Minibinder variants against a Pyrobaculum CDC48 N-terminal subdomain protein

Target sequence: MAENRDVERGRKLLIPPFLSPQQEKKEQRKGERRVKVKAAEGVEEGVAKIPTEIYEALDKPEEVEVVAPGGSSHEKRRVFKAVHDGKVPGGEIHISAEDLKALGVADGTVVTVRKR

Starting binder sequence: SEAAEERMLREIYDALLQVESKLNRIQQQGDMGALEPLKIGLRNVIRAVEKHLPEYAPKFRGMAEGIAAEPNPNKMAELLFDLDDGLQKVILAQ

Folding the sequences together gives this model.
């Protein structure tokens, strides 16, 4: 987006293609997924094990932000190191039991996962 | 239309977050006072679906009714995941 805007400024009669709002929404939807969060043994604190489908959909992230439902109006957010693990079932991510407790949600709760 | 799709995504996901927040209070804290707000939240999810995805409304309304009628919070959570996942698939396909 930024580089194409510089071209726009240099030519009054030539406007680079505008990234349509529809394309922006598709990129936004590709930047986040709603998944179950589950505690699993052998997962280090600060790590989220990500199944292949989600890892690829988020463009192979090094880190992810997990947004969990909080109390009445407050969301909880935590950043995890993203580790691709093809054995994790689709539709879920695995974290440590300690991190699940820190998020304050039940095992299997739906969360939003975003590439950081 | 592009702004409408963004409003659709935000309205549906925000409403789902509210429902899931209330269910979390029930599951984690035993806060059964959150049950009525949860049901209100489900109606808000369905209202957003009726507004933005009317052809899908009968399906998701039926799922929401099943969630609201489920007495076991853990089973309710599985049904809510089915609703959430189904809506995500439809939204991503738009």

The target was a CDC48 N-terminal subdomain-containing protein from Pyrobaculum, and the 94-residue binder met it with helices 1 and 4. One part of the target site was highly charged, with Arg29, Glu32, Arg33, Arg34 and Lys36. The other offered mostly small, nonpolar residues: the loops at Pro69 to Gly71 and Gly104 to Ala106, and Val110 on a strand.

All structures and outcomes here are predictions from a structural model, and none was checked by experiment. Each round mutated the best design so far, called the parent sequence, and was compared with it.

Round 1 changed Gln28 to Asp in binder helix 1, and the variant ranked far lower. The glutamine had rested against target Gly104, Val105 and Ala106, whereas with aspartate the binder could not be placed reliably. That loop probably offers a carboxylate little in return for the water it gives up.

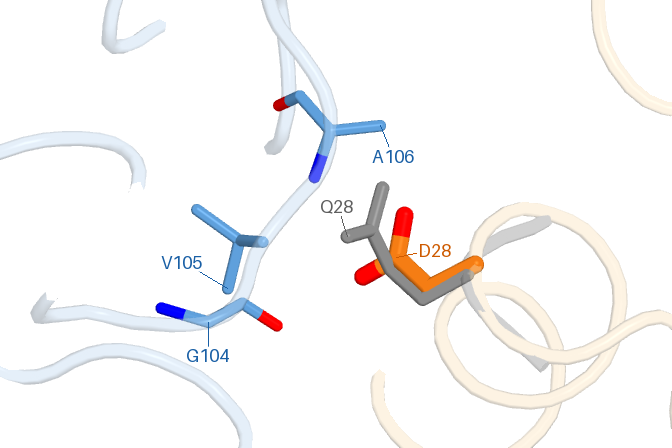
Gln28 (gray) to Asp (orange), overlaid on the parent pose, with target Gly104, Val105 and Ala106 in blue. Dashes in these pictures mark polar contacts in a single prediction; the text counts only contacts that most of the models share.

Round 2 combined Glu2 to Ala, Asn24 to Gln and Leu92 to Glu, and predicted affinity fell sharply. In the parent, Glu2 touched target Gln22, Asn24 hydrogen-bonded to the backbone of target Gly104, and Leu92 lay against target Arg33. A longer amide might overshoot that backbone, but no convincing complex emerged and the three effects could not be separated.

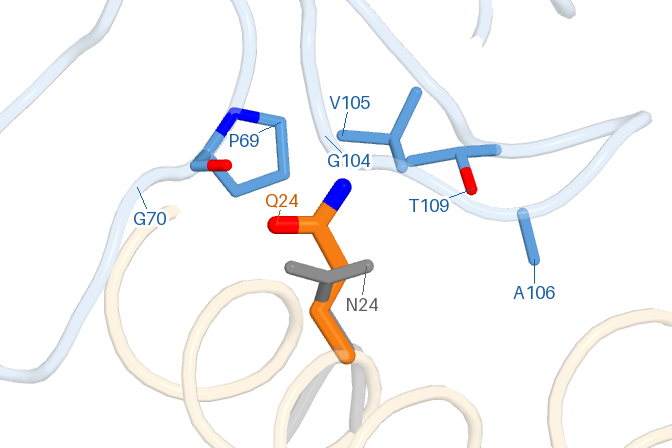
Asn24 to Gln, overlaid on the parent pose, near target Gly104, Val105, Ala106 and Thr109.

Round 3, Glu2 to Asp with Glu20 to Gln, gave a better predicted binder. Position 2 exchanged its contact with target Gln22 for a salt bridge to target Arg29. Position 20 lost its salt bridge to target Arg34 but stayed against target Pro69 and Val110, where a neutral amide may be easier to bury. Either mutation could have been responsible, and both entered the parent sequence.

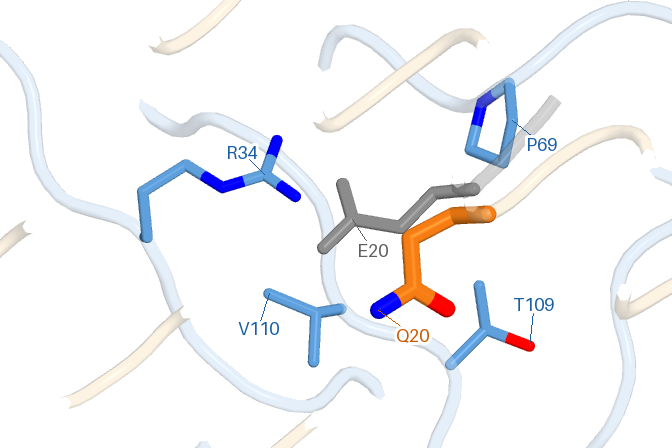
Glu20 to Gln among target Arg34, Pro69, Thr109 and Val110.

Round 4 tried Gln28 to Asp on this new parent, and it ranked far lower. Gln28 had been lying on target Val105 and Ala106, and once more the aspartate variant had no dependable binding mode, consistent with a short, charged group suiting this patch badly.

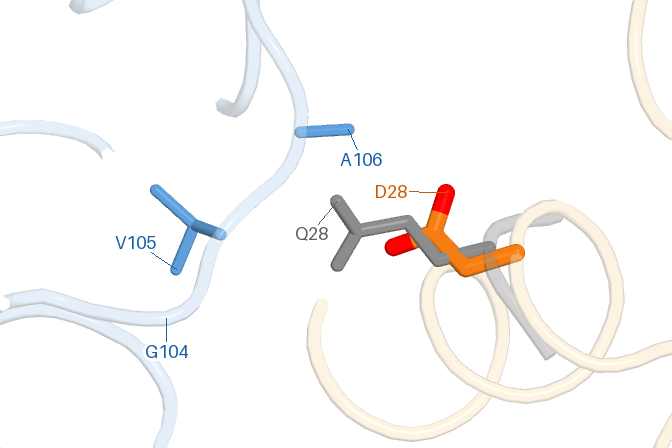
Gln28 to Asp, overlaid on the parent pose, beside target Gly104, Val105 and Ala106.

Round 5 changed Gln28 to Leu, and predicted affinity rose greatly. Leucine covered the same target residues, Val105 and Ala106, presumably with a better hydrophobic match. Nearby, binder Asn24 moved its hydrogen bond from target Gly104 to Thr109. Binder Glu78 gained a salt bridge to target Lys36, while Asp2 lost its bridge to target Arg29 and Leu92 its contact with target Lys30. Leu28 was carried forward.

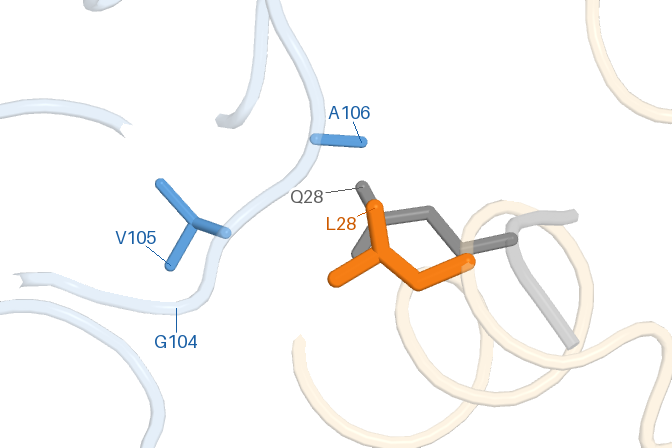
Gln28 to Leu beside target Gly104, Val105 and Ala106.

Round 6 brought Leu9 to Asn, Ser21 to Thr and Leu28 to Ser, making a much poorer predicted binder. The leucines had contacted target Arg29 and the Val105 loop respectively, and Ser21 had hydrogen-bonded to the backbone of target Gly70. No trustworthy pose remained, plausibly because helix 1 had lost so much nonpolar surface, although the threonine may have contributed.

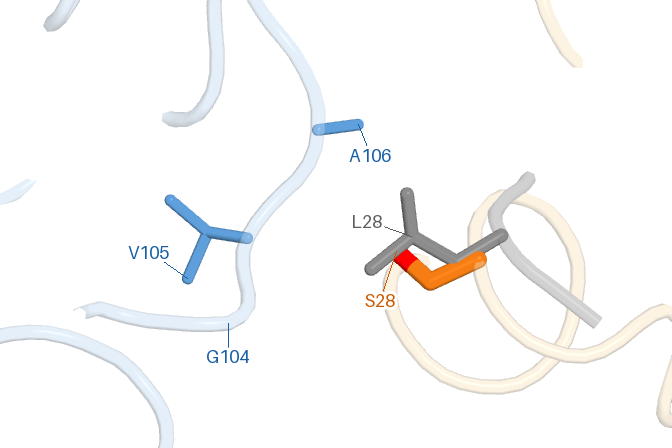
Leu28 to Ser with target Gly104, Val105 and Ala106.

In round 7, Glu5 to Lys and Leu16 to Ile sent predicted affinity well down. Glu5 had formed a salt bridge with target Arg29; lysine found no stable partner and may have been repelled. Position 16 only grazed target Arg34 with either side chain. Binder Gln20 gained a hydrogen bond to that arginine, but Leu9 left target Arg29 and Arg10 lost its salt bridge to target Glu32.

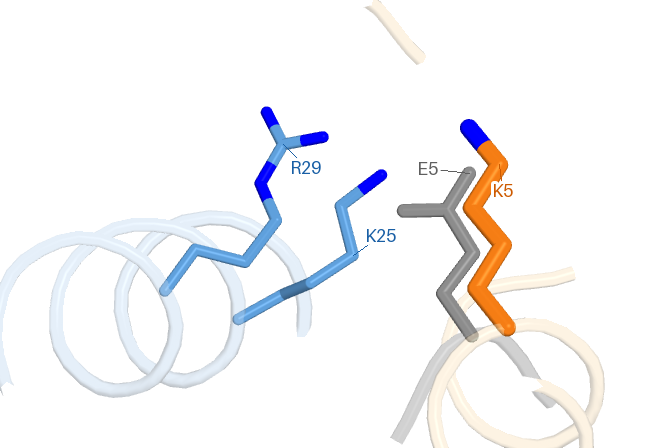
Glu5 to Lys near target Lys25 and Arg29.

Round 8 introduced Leu17 to Phe, Gln20 to Lys and Leu92 to Met, and ranked far below the parent. Leu17 had sat on target Ala68, Pro69 and Glu75, Gln20 on target Pro69 and Val110, and Leu92 on target Arg33. The model could not settle on a complex. Crowding at the proline and a positive charge near target Arg34 were both possible causes.

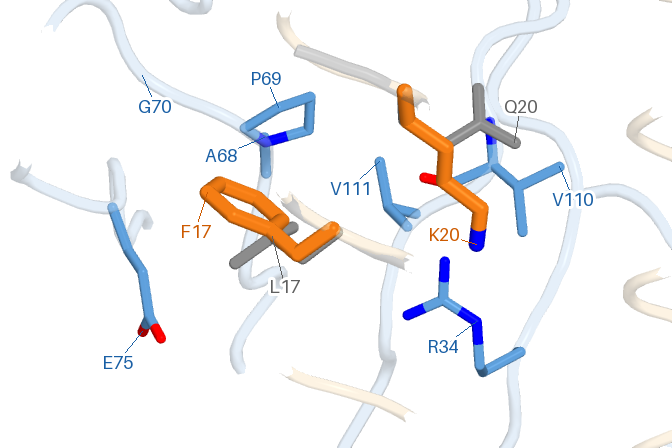
Leu17 to Phe and Gln20 to Lys, overlaid on the parent pose, around target Arg34, Pro69, Glu75 and Val110.

Round 9 changed Glu5 to Leu, leaving predicted affinity about level. The salt bridge to target Arg29 became a packing contact with the same residue. Arginine has a nonpolar stem as well as a charged tip, so one interaction apparently stood in for the other. The parent sequence kept Glu5.

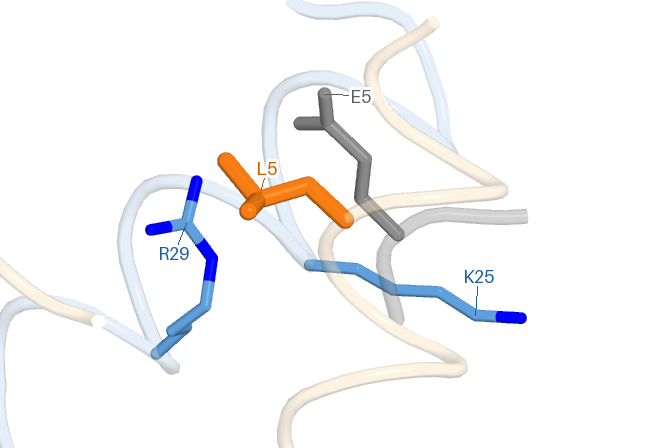
Glu5 to Leu near target Lys25 and Arg29.

Round 10 combined Leu16 to Ile, Phe81 to Pro and Gln88 to Val, and the variant ranked much lower. Leu16 had been marginal to the interface, but Phe81 had covered target Lys36 and Val110, and Gln88 had hydrogen-bonded to the backbone of target Arg34. Proline tends to disrupt a helix and a valine side chain cannot make that bond, so either could explain why no reliable complex appeared.

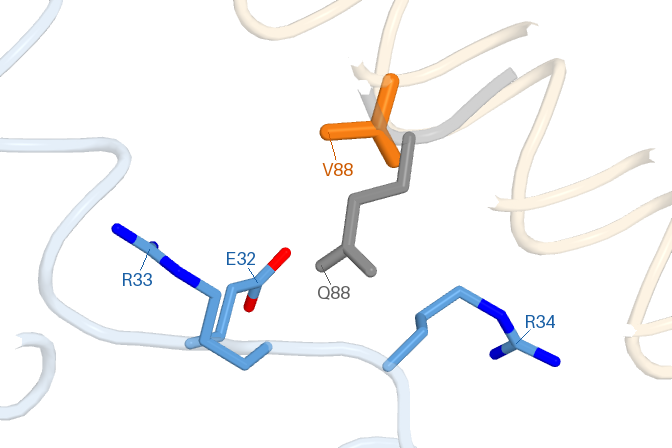
Gln88 to Val, overlaid on the parent pose, beside target Glu32, Arg33 and Arg34.

With Gln20 to Glu and Gln88 to Leu in round 11, predicted affinity fell steeply. The pair returned a charge to the position facing target Pro69 and Val110 and removed the amide that bonded to the target Arg34 backbone. The binder's placement became uncertain. Since the starting design had docked with Glu20, Leu88 was the likelier cause.

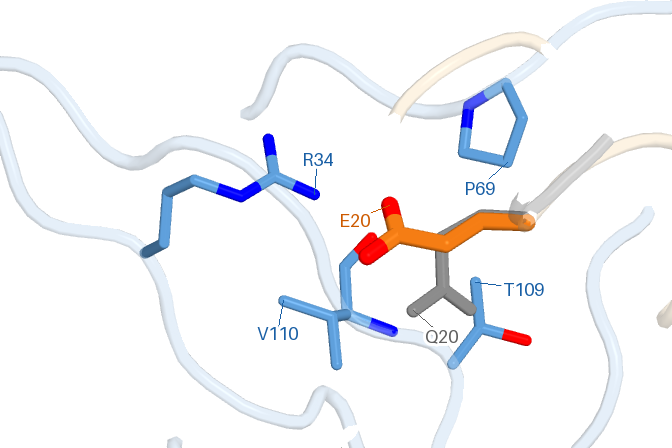
Gln20 to Glu, overlaid on the parent pose, among target Arg34, Pro69, Thr109 and Val110.

Round 12, Leu92 to Val in helix 4, produced a far poorer predicted binder. Leucine had lain against target Arg33, which valine scarcely reached. The shorter side chain, perhaps together with valine's weaker preference for helices, probably made this conservative-looking mutation costly.

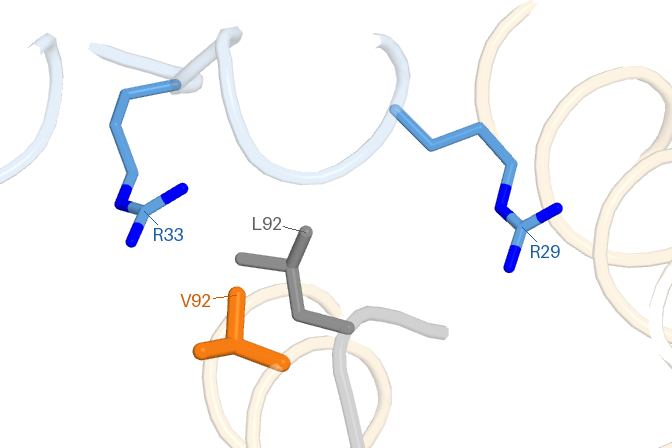
Leu92 to Val with target Arg29 and Arg33.

Round 13 made Ser21 to Val, Gln27 to Lys and Gln88 to Leu, and ranked far lower. Gln27 had touched target Ala106, while Ser21 and Gln88 had bonded to the target backbone at Gly70 and Arg34. Nonpolar replacements could leave those backbone groups unsatisfied, though there was no credible pose in which to check.

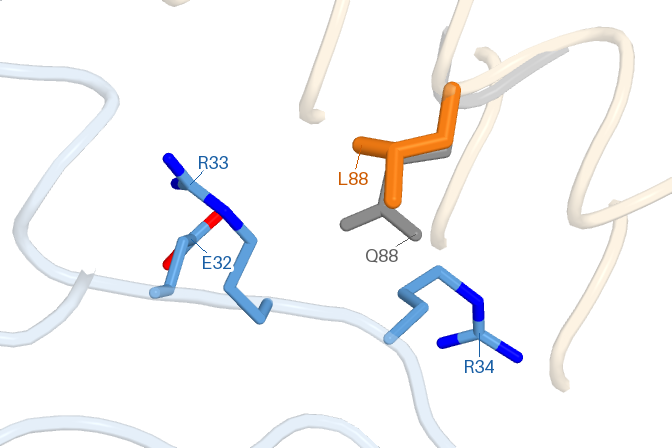
Gln88 to Leu, overlaid on the parent pose, beside target Glu32, Arg33 and Arg34.

Round 14 made Asp2 to Glu, Glu5 to Tyr and Leu17 to Asp, and predicted affinity rose. Position 17 gave up target Ala68 and Glu75, kept Pro69 and gained a salt bridge to Arg34. Tyr5 lay against target Arg29 in place of the earlier salt bridge, and position 2 loosened its contact with target Lys25. The new interactions seemingly outweighed the loss of binder Ser21's hydrogen bond and of packing by binder Leu9 and Asp84 on target Arg29 and Arg34. No mutation could be credited alone, and all three joined the parent sequence.

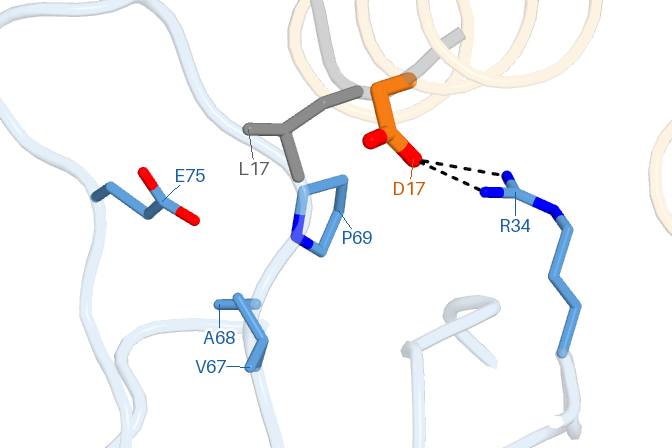
Leu17 to Asp among target Arg34, Ala68, Pro69 and Glu75.

Round 15 changed Glu2 to Asn, and the ranking hardly moved. Glu2 had only brushed target Lys25 and Arg29, whereas asparagine hydrogen-bonded to the target's Gln28. Such a peripheral bond may be worth little more than one to water, and the mutation was not kept.

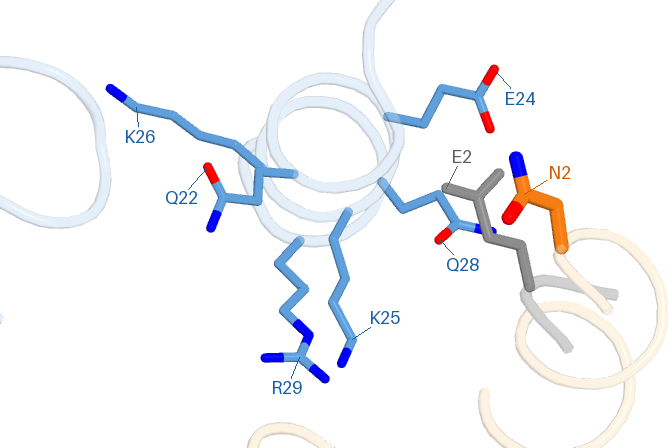
Glu2 to Asn near target Lys25, Gln28 and Arg29.

Round 16, Gln88 to Tyr, gave a much poorer predicted binder. The bond to the target Arg34 backbone disappeared, and the binder shifted, with the tyrosine against target Arg9. New contacts formed with target Lys26 and Arg29, but binder Arg10, Gln20 and Leu92 lost their respective links to target Glu32, the Val110 backbone and Arg33. The ring probably could not fit where the amide had been.

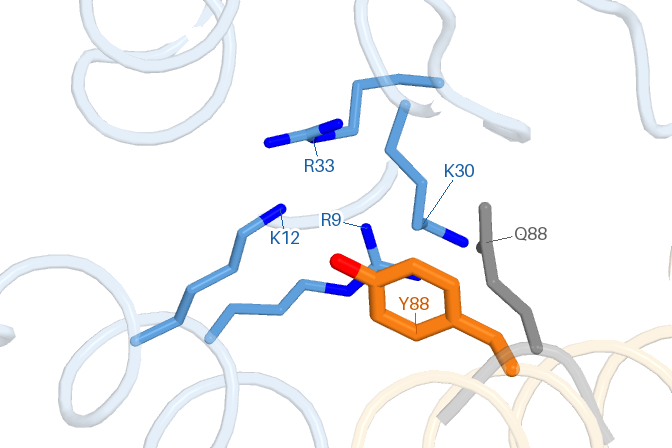
Gln88 to Tyr, with the parent overlaid on the new pose, near target Arg9, Lys12, Lys30 and Arg33.

Round 17 combined Glu2 to Trp, Asp17 to Tyr and Leu92 to Phe, and predicted affinity dropped sharply. Trp2 reached target Gln22, and Phe92 stayed on target Arg33. Tyr17 traded the salt bridge to target Arg34 for broader packing and hydrogen bonds to target Val67 and Thr112. Elsewhere, binder Tyr5 left target Arg29, Arg10 lost its salt bridge and Gln20 its bond to the target backbone. Those losses may have dominated, but with so much also gained, the contacts did not clearly explain the result.

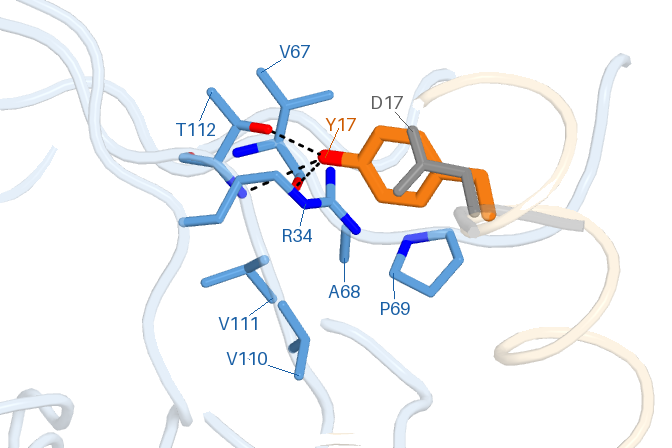
Asp17 to Tyr among target Arg34, Val67, Ala68, Pro69 and Thr112.

The best design overall came from round 14 and ranked far above the start. Its net mutations were Glu5 to Tyr, Leu17 to Asp, Glu20 to Gln and Gln28 to Leu, and its interface was modelled with confidence.

Final binder sequence: SEAAYERMLREIYDALDQVQSKLNRIQLQGDMGALEPLKIGLRNVIRAVEKHLPEYAPKFRGMAEGIAAEPNPNKMAELLFDLDDGLQKVILAQ

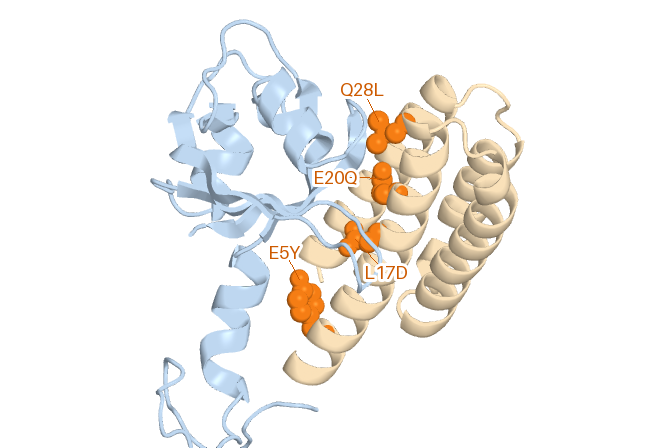
The final complex, with the target pale blue, the binder pale orange and side chains that differ from the start as orange spheres.

Along binder helix 1, the predictions favored leucine at 28 against target Val105 and Ala106, the one gain traced to a single mutation. They also favored, as parts of combined changes, a neutral amide at 20 over target Pro69 and Val110 and a short acid at 17 beside target Arg34. The best design retained Asn24 bonded to target Ala106 and Thr109, Tyr13 on target Arg34 and Arg10 paired with target Glu32. Position 5 could meet target Arg29 with an acidic, aliphatic or aromatic side chain, and position 2 accepted several polar residues.

Along helix 4, the predictions favored the original residues: glutamine at 88 for the target Arg34 backbone, leucine at 92 to reach target Arg33 and, on less direct evidence, Phe81 over target Lys36 and Val110 and Asp84 paired with target Arg34. The clearest things to avoid were aspartate at 28, tyrosine at 88 and valine at 92. Lysine at 5 or 20, proline at 81 and aliphatic residues at 88 also appeared unfavorable, though only ever alongside other mutations.